# Designing a nanobody against POP5

Our target is POP5 from Saprolegniaceae, a protein subunit shared by the RNA-processing enzymes ribonuclease P and ribonuclease MRP. The site we are looking at is a largely helical surface with a loop alongside it, and it mixes charged and polar side chains with a few hydrophobic ones.

Here is the target sequence, which may be one domain of the protein: MVRFKNRYFVVEIASARNKKLSALTPRDIQNLVLSSIANNFGDVGLGLMMQSLQVVYYNATTRLAVVRGSRDYATCIQACLTFITEAQHQDIKCETLQICGSSRTCKDSLLTLSNRQIVAGKLNPTIRTEIIQDIESKDL

Our binder is a nanobody, and it starts as: QVQLVESGGGLVQPGRSLRLSCAASGYSLSYFDMAWYRQAPGKQRELVASIYTDGSTKYADSVKGRFTISRDNGKNTVYLQMNSLKPEDTAVYYCNVAAGAYWGQGTQVTVSS

The predicted pose of the binder on its target:
């Protein structure tokens, strides 16, 4: 059977004022994405796109999230992610770093991007094992 | 365009009640966790109450037992029943999705003798 045609959007969520967004949860991010879709495509577009849309990963330390959605709406989803500019009284920026066609490719991307933050000195190397375990344990 | 419109504010005496309404046009609120926020002059906007898609609720400690959040999906409306109002409840009240996006103008609540 052909797999359902999903895309995994690897997204960096950053505060415009460099404030930590530790209060956000995957459920909060899901509400932001759905709100952006509703704002830009109305109730009909929301109904079509939300059926397969789920935030399946978020780590506040790395600021990386994964949105899983339909390939059929990938361009629309990506645009709506860009239009998310505020959460919980903070200006934020959502940048899609990579779009993956499979959960395995998505995990590889998360591992690579998280390690890049450590190598760049943005994160303490002592948390590397914890981040790897966090990513590997997820069912994307 | 999505619009959230807050209403029902006003000037009331301490101990009285108000019911705020939040209505949407353009999309169904039933898909979202919804919340009421408030902002007093010179202070940051704070979460007051949340209602989740499964019907469960959460409240800030300062309003527990006095305020009740509810929703009517048939009317596409979220409510905040505010009882036993105190001067400290004076603020502009905003309705939003739980994560806070696309803020409206809010509705002013003033509690004063």
């Amino acid at each position: 059977m052909v797999r359902f045609k999903n895309r995994y959007f690897v997204v960096e969520i950053a505060s415009a004022r460099n404030k930590k967004l530790s209060a956000l949860t995957p459920r909060d991010i899901q509400n932001l994405v759905l709100s952006s879709i509703a704002n830009n495509f109305g109730d009909v577009g929301l109904g079509l796109m939300m059926q397969s849309l789920q935030v399946v990963y978020y780590n506040a330390t790395t600021r990386l999230a994964v949105v899983r959605g339909s390939r059929d709406y990938a361009t629309c989803i990506q645009a709506c992610l860009t239009f998310i500019t505020e959460a919980q009284h903070q200006d934020i920026k959502c940048e899609t770093l990579q779009i993956c066609g499979s959960s395995r490719t998505c995990k590889d991307s998360l591992l690579t991007l998280s390690n890049r933050q450590i190598v760049a000195g943005k994160l303490n190397p002592t948390i590397r094992t914890e981040i790897i375990q966090d990513i590997e344990s997820k069912d994307l | 365009q999505v619009q959230l419109v807050e209403s029902g504010g006003g000037l009331v005496q301490p101990g009285r009640s108000l019911r705020l309404s939040c209505a949407a046009s353009g999309y169904s609120l039933s898909y979202f966790d919804m919340a009421w926020y408030r902002q007093a002059p010179g202070k940051q906007r704070e979460l007051v109450a949340s209602i989740y898609t499964d019907g469960s609720t959460k409240y800030a400690d300062s309003v527990k037992g006095r305020f009740t959040i509810s929703r009517d999906n048939g009317k596409n409306t979220v409510y905040l029943q505010m009882n036993s109002l105190k001067p400290e409840d004076t603020a502009v009240y905003y309705c939003n999705v739980a994560a806070g996006a696309y803020w409206g103008q809010g509705t002013q609540v003033t509690v004063s003798s």

Residues are numbered sequentially along each chain, not by an antibody scheme. Every structure and outcome here is a computed prediction, and nothing has been measured in an assay.

In the starting model, the binder's first variable loop, CDR1, lies across the target's helices, from Arg27 to Asp43 and Met50. CDR2 reaches target Arg27, while CDR3 spans the helix carrying target Ser35 and Asn39 and the loop carrying Gln88. We compare each mutant with the running best, which at first is this starting design.

1. We begin with Tyr27Ile in CDR1 and Gly100Pro in CDR3. Predicted affinity falls. In the starting design, binder Tyr27 rests against target Ala38 and Asp43, and binder Gly100 grazes target Leu32 and the loop from Glu86 to Gln88. The mutant cannot be placed reliably on the target, so we have no new contacts to read. Proline may restrict a backbone that needs glycine's freedom, but we cannot separate the two replacements. We keep the starting design.

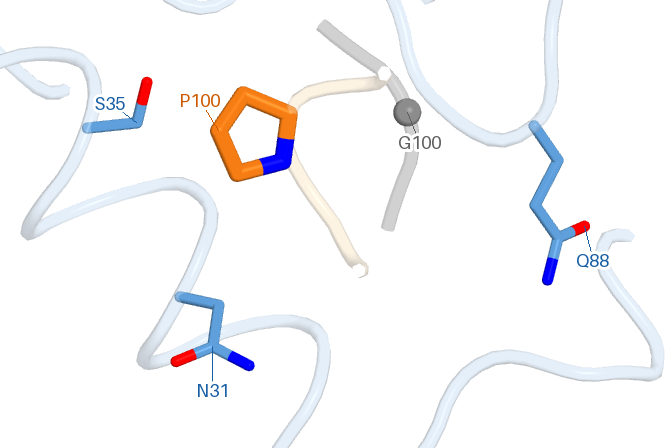
Gly100Pro is shown with target Asn31, Ser35 and Gln88; in the close-ups, the old side chain is gray, the new one orange and the target's residues blue. Only one of the repeated predictions is pictured each time, with dashes for its possible hydrogen bonds; only those that persist from model to model count as bonds in the text.

2. Next we pair Phe32Ile in CDR1 with Ala98Gly in CDR3. This mutant is predicted to bind more tightly. Binder Phe32 lies against target Leu34, Ser35 and Leu46, and isoleucine keeps Leu34 and Ser35 while giving up Leu46. Binder Ala98 has no steady partner, whereas glycine brushes target Asp28, Asn31 and Leu32. Binder Tyr27 also loses its contact with target Asp43. Smaller side chains may let both loops settle against the helix, though neither replacement can take the credit alone. The pair becomes the running best.

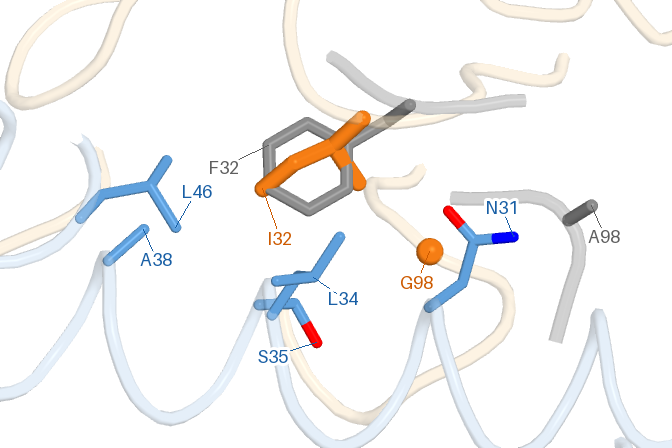
Phe32Ile and Ala98Gly are shown with target Asn31, Leu34, Ser35, Ala38 and Leu46.

3. Now take Tyr102Ile, in CDR3. Predicted affinity falls sharply. Binder Tyr102 lies against target Ser35 and Asn39, and with isoleucine there the complex has no dependable arrangement. A broad ring with a polar tip plausibly suits this polar stretch of helix, and this version of the binder seems to rely on it. The tyrosine stays.

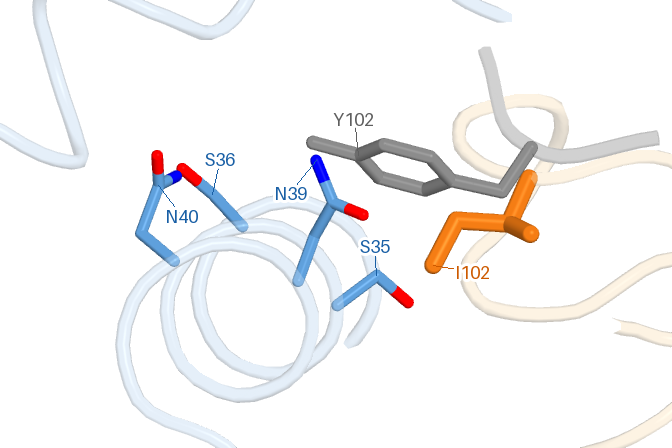
Tyr102Ile is shown beside target Ser35, Ser36, Asn39 and Asn40.

4. Back in CDR1, the replacement is Tyr27Ser, and predicted affinity rises. In the running best, the binder's tyrosine leans on target Ala38. Serine preserves that contact and adds a hydrogen bond to target Asp43. A hydroxyl is a good donor to a carboxylate, and the likely explanation is that serine holds it at a suitable distance, where tyrosine is too long. We carry Ser27 forward.

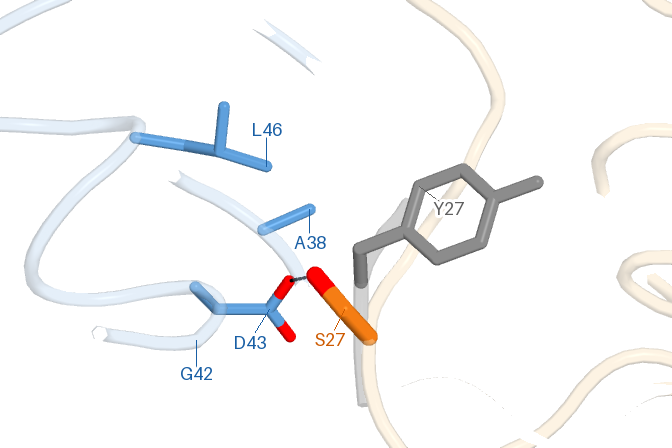
Tyr27Ser is shown with target Ala38, Gly42, Asp43 and Leu46.

5. Here is Tyr102Ile in CDR3 again, now in a binder carrying Ser27. Predicted affinity is about unchanged. Isoleucine keeps the tyrosine's contact with target Asn39 but loses Ser35. Nearby, binder Ala99 gains contact with target Asp28 and Leu32, while binder Ala101 leaves target Glu86. Notice how differently the same replacement fares in mutant 3. Perhaps Ser27 anchors CDR1 well enough to let CDR3 adjust. With nothing gained overall, the running best keeps Tyr102.

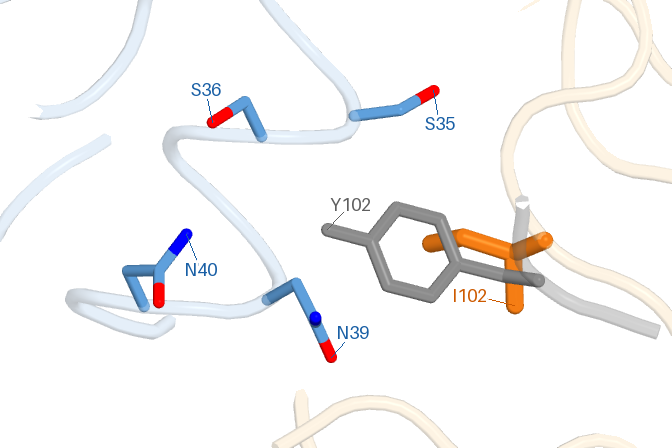
Tyr102Ile is drawn with target Ser35, Ser36, Asn39 and Asn40.

6. We move to CDR2 for Tyr52Asp. The mutant is predicted to bind more tightly. Binder Tyr52 lies against target Arg27, while the aspartate makes only glancing contact with it. Elsewhere, binder Tyr102 gains contact with target Ser36. A negative charge near arginine may be favorable, but no salt bridge appears from position 52, so the contacts explain this only in part. Asp52 joins the running best.

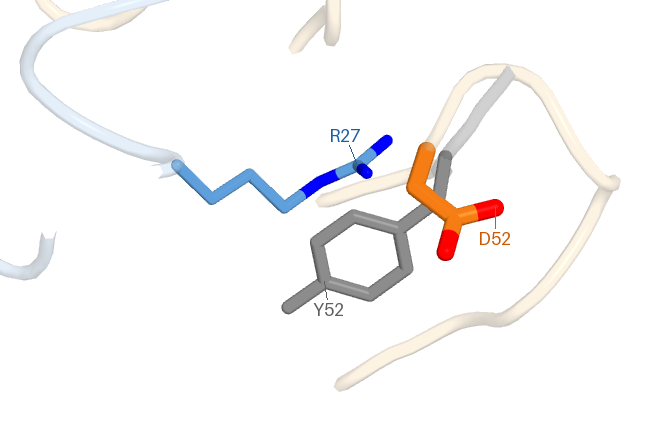
Tyr52Asp is shown beside target Arg27.

7. This mutant combines Ser28Thr and Asp33Ala, both in CDR1. Predicted affinity stays roughly level. Binder Thr28 retains serine's backbone hydrogen bond to target Asp43 and adds a further hydrogen bond to that residue. Binder Asp33 has a salt bridge with target Arg27 and both touches and hydrogen-bonds to target Asn31; alanine retains only the backbone bond to Asn31. Binder Val97 also comes against target Ser35. The gains may offset the losses, or the salt bridge may matter less than it appears to. Neither replacement is carried forward.

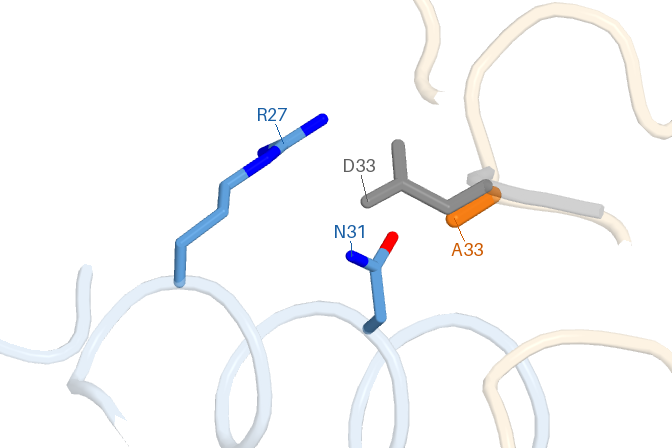
Asp33Ala is shown with target Arg27 and Asn31.

8. Staying in CDR1, we have Ser27Tyr with Ile32Ser. This mutant is predicted to bind far more weakly. Binder Ser27 sits against target Ala38 and Gly42 and hydrogen-bonds to Asp43, while binder Ile32 covers target Asn31, Leu34 and Ser35. The mutant's position on the target is too uncertain to describe. It undoes the gain of mutant 4 and removes hydrophobic surface facing target Leu34. Both probably contribute, in shares we cannot assign, and the running best stands.

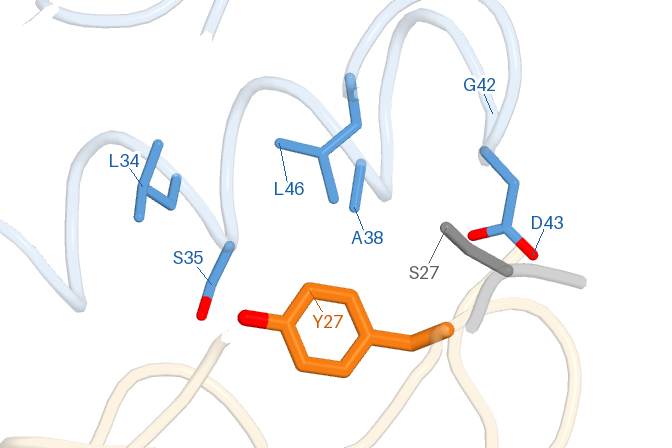
Ser27Tyr is shown with target residues including Ala38, Gly42 and Asp43.

9. Consider Ser28Leu, also in CDR1. Predicted affinity falls. Binder position 28 trades its backbone hydrogen bond to target Asp43 for contact with target Ala38. Its neighbor Ser27 picks up a backbone bond to Asp43 but loses target Ala38 and Gly42, and framework Tyr37 of the binder meets target His89. It looks as though the larger, nonpolar leucine shifts the loop out of a better fit. We keep Ser28.

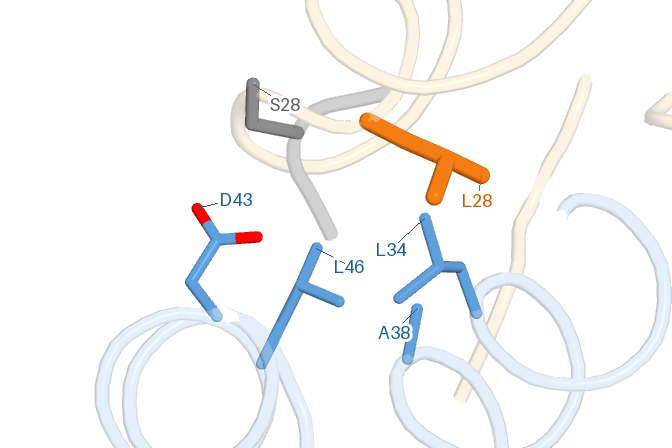
Ser28Leu is shown with target Leu34, Ala38, Asp43 and Leu46.

10. With Asp33Tyr in CDR1, predicted affinity falls steeply. The binder's aspartate pairs with target Arg27 and hydrogen-bonds to target Asn31, and the tyrosine mutant yields no trustworthy complex. Alanine also removes the charge and is tolerated in mutant 7, at least alongside Thr28. That suggests the ring's bulk is a problem beyond any lost salt bridge. Asp33 remains.

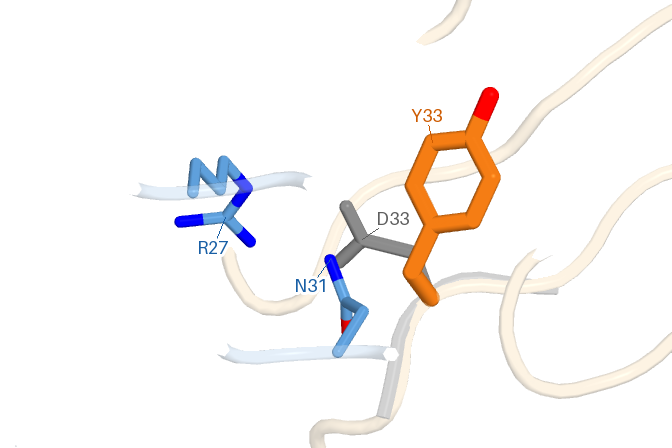
Asp33Tyr is shown with target Arg27 and Asn31, with the mutant laid onto the earlier design's pose.

11. Now we combine Tyr31Met in CDR1 with Tyr102Glu in CDR3. The mutant is predicted to bind much more weakly. Binder Tyr31 rests on target Met50, and binder Tyr102 on target Ser35, Ser36 and Asn39. With both rings gone, no reliable placement emerges. Since isoleucine can be tolerated at position 102, the cost of burying glutamate's charge is one possibility, but the methionine could equally be responsible. Both tyrosines stay.

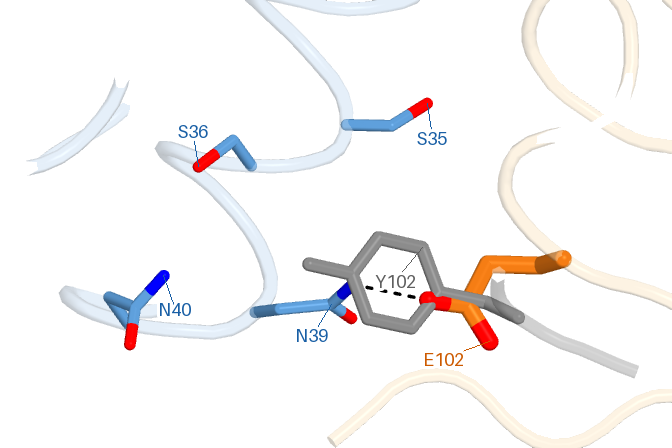
Tyr102Glu is shown with target Ser35, Ser36, Asn39 and Asn40.

12. Tyr31Trp exchanges one aromatic side chain in CDR1 for another. Predicted affinity falls a long way. Tryptophan touches target Met50 just as tyrosine does, and the differences turn up in CDR3. Binder Ala101 loses target Glu86, binder Tyr102 loses target Ser36, and binder Ala99 gains target Asp28 and Leu32. The larger ring may tilt the binder, but similar shifts cost little in mutant 5, so the contacts do not explain a fall this large. We retain Tyr31.

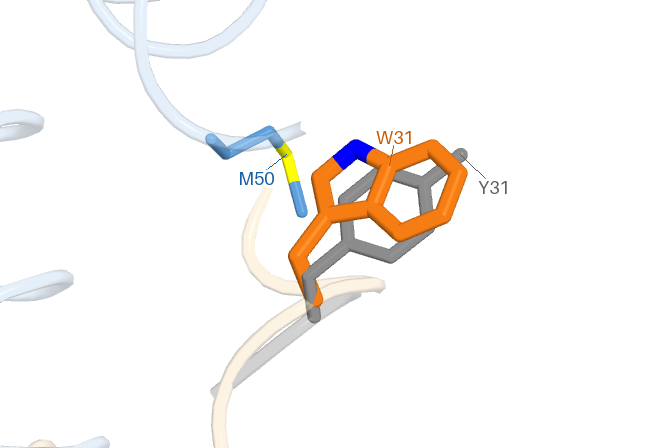
Tyr31Trp is shown beside target Met50.

13. In CDR3, Ala99Gln comes together with Gly100Tyr. This mutant is predicted to bind far more weakly. The backbone of binder Ala99 hydrogen-bonds to the backbone of target Gln88, and binder Gly100 skims target Leu32 and Glu86. The new side chains cannot be located with any confidence. Backbone pairing needs a close approach, which the added bulk probably obstructs, although we cannot say which replacement matters more. Neither is kept.

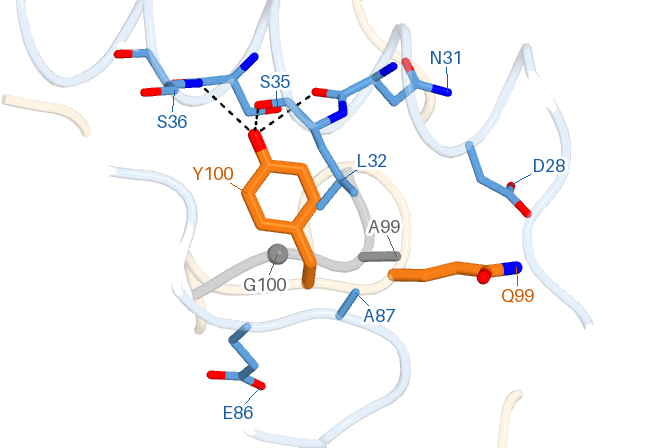
Ala99Gln and Gly100Tyr are shown with target residues including Asp28, Leu32, Glu86 and Ala87.

14. Take Ser27Asp in CDR1 with Ala101Met in CDR3. We see a large fall in predicted affinity. Binder Ser27 touches target Ala38 and Gly42 and hydrogen-bonds to Asp43, whereas aspartate has only a backbone bond to Asp43. Binder Met101 keeps alanine's contact with target Glu86 and adds Ile84, and binder Tyr102 gains a hydrogen bond to target Asn39. Repulsion between the new aspartate and target Asp43 may outweigh these additions, though methionine is not tested alone. The running best is unchanged.

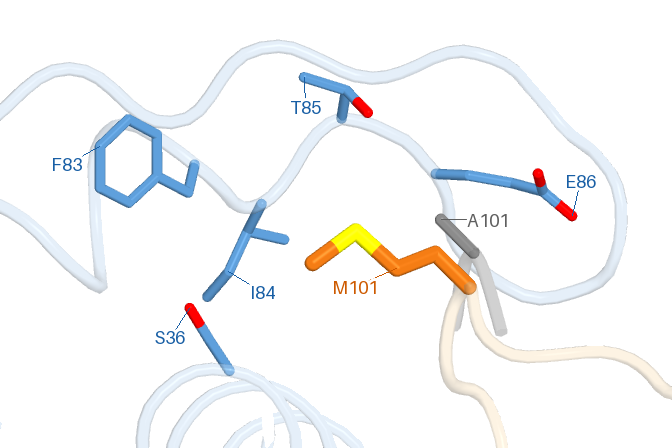
Ala101Met is shown with target Ser36, Phe83, Ile84, Thr85 and Glu86.

15. With Ser56Gly in CDR2, predicted affinity is essentially the same. Neither serine nor glycine makes steady contact with the target, so there is presumably little to gain or lose at the interface. The running best keeps Ser56.

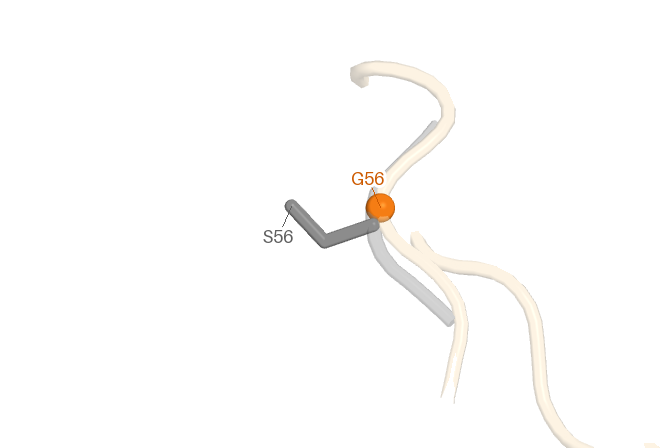
Ser56Gly is shown, with no target residue close enough to be drawn.

16. Ser30Arg puts a long, positive side chain into CDR1. Predicted affinity holds about steady. Although nearby binder residues engage the target, neither serine nor arginine here finds a lasting partner, which suggests that the side chain faces solvent. Ser30 stays.

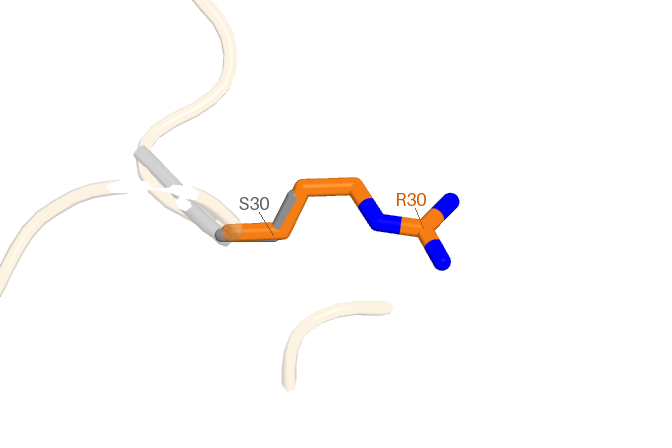
Ser30Arg is shown, with no target residue near enough to appear.

The best design overall is therefore mutant 6, which carries Tyr27Ser, Phe32Ile, Tyr52Asp and Ala98Gly. It is predicted to bind far more tightly than the starting design, and confidence in its modelled interface is moderate.

Its sequence is: QVQLVESGGGLVQPGRSLRLSCAASGSSLSYIDMAWYRQAPGKQRELVASIDTDGSTKYADSVKGRFTISRDNGKNTVYLQMNSLKPEDTAVYYCNVGAGAYWGQGTQVTVSS

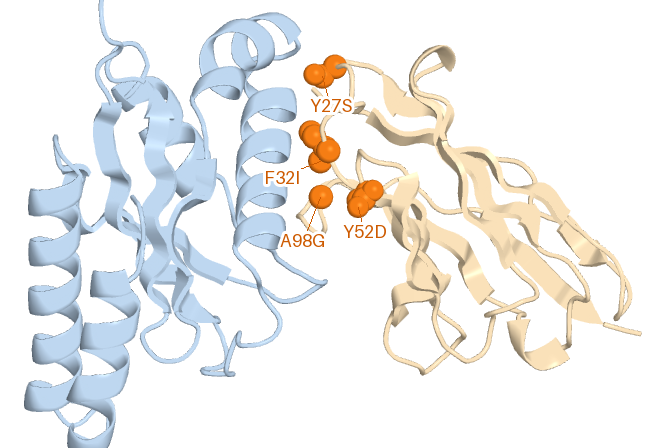
The whole final complex is shown with the target in pale blue, the binder in pale orange and the side chains that differ from the start as orange spheres.

So what does this target want from a binder? In CDR1, the predictions favor small hydroxyl-bearing residues at positions 27 and 28, facing target Asp43. They favor tyrosine at 31 against target Met50, and isoleucine at 32 against target Leu34, a gain seen only together with glycine at binder position 98. Around target Arg27, they favor aspartate over tyrosine at binder positions 33 and 52, although alanine at 33 is tolerated alongside Thr28.

In CDR3, the favored design keeps positions 98 to 101 small, with the backbone of Ala99 paired to target Gln88. Tyrosine is the safer choice at 102, since isoleucine matches it only once Ser27 is present. Binder Gln1, Val2, Arg45, Thr53 and Trp103 also contribute contacts but are untested, while positions 30 and 56 appear indifferent to the replacements tried.

The predictions argue against leucine at binder position 28, tryptophan at 31 and tyrosine at 33. More tentatively, because the evidence comes from paired replacements, they also argue against negative charge at 27 or 102, serine at 32, and bulky or rigid residues at 99 and 100.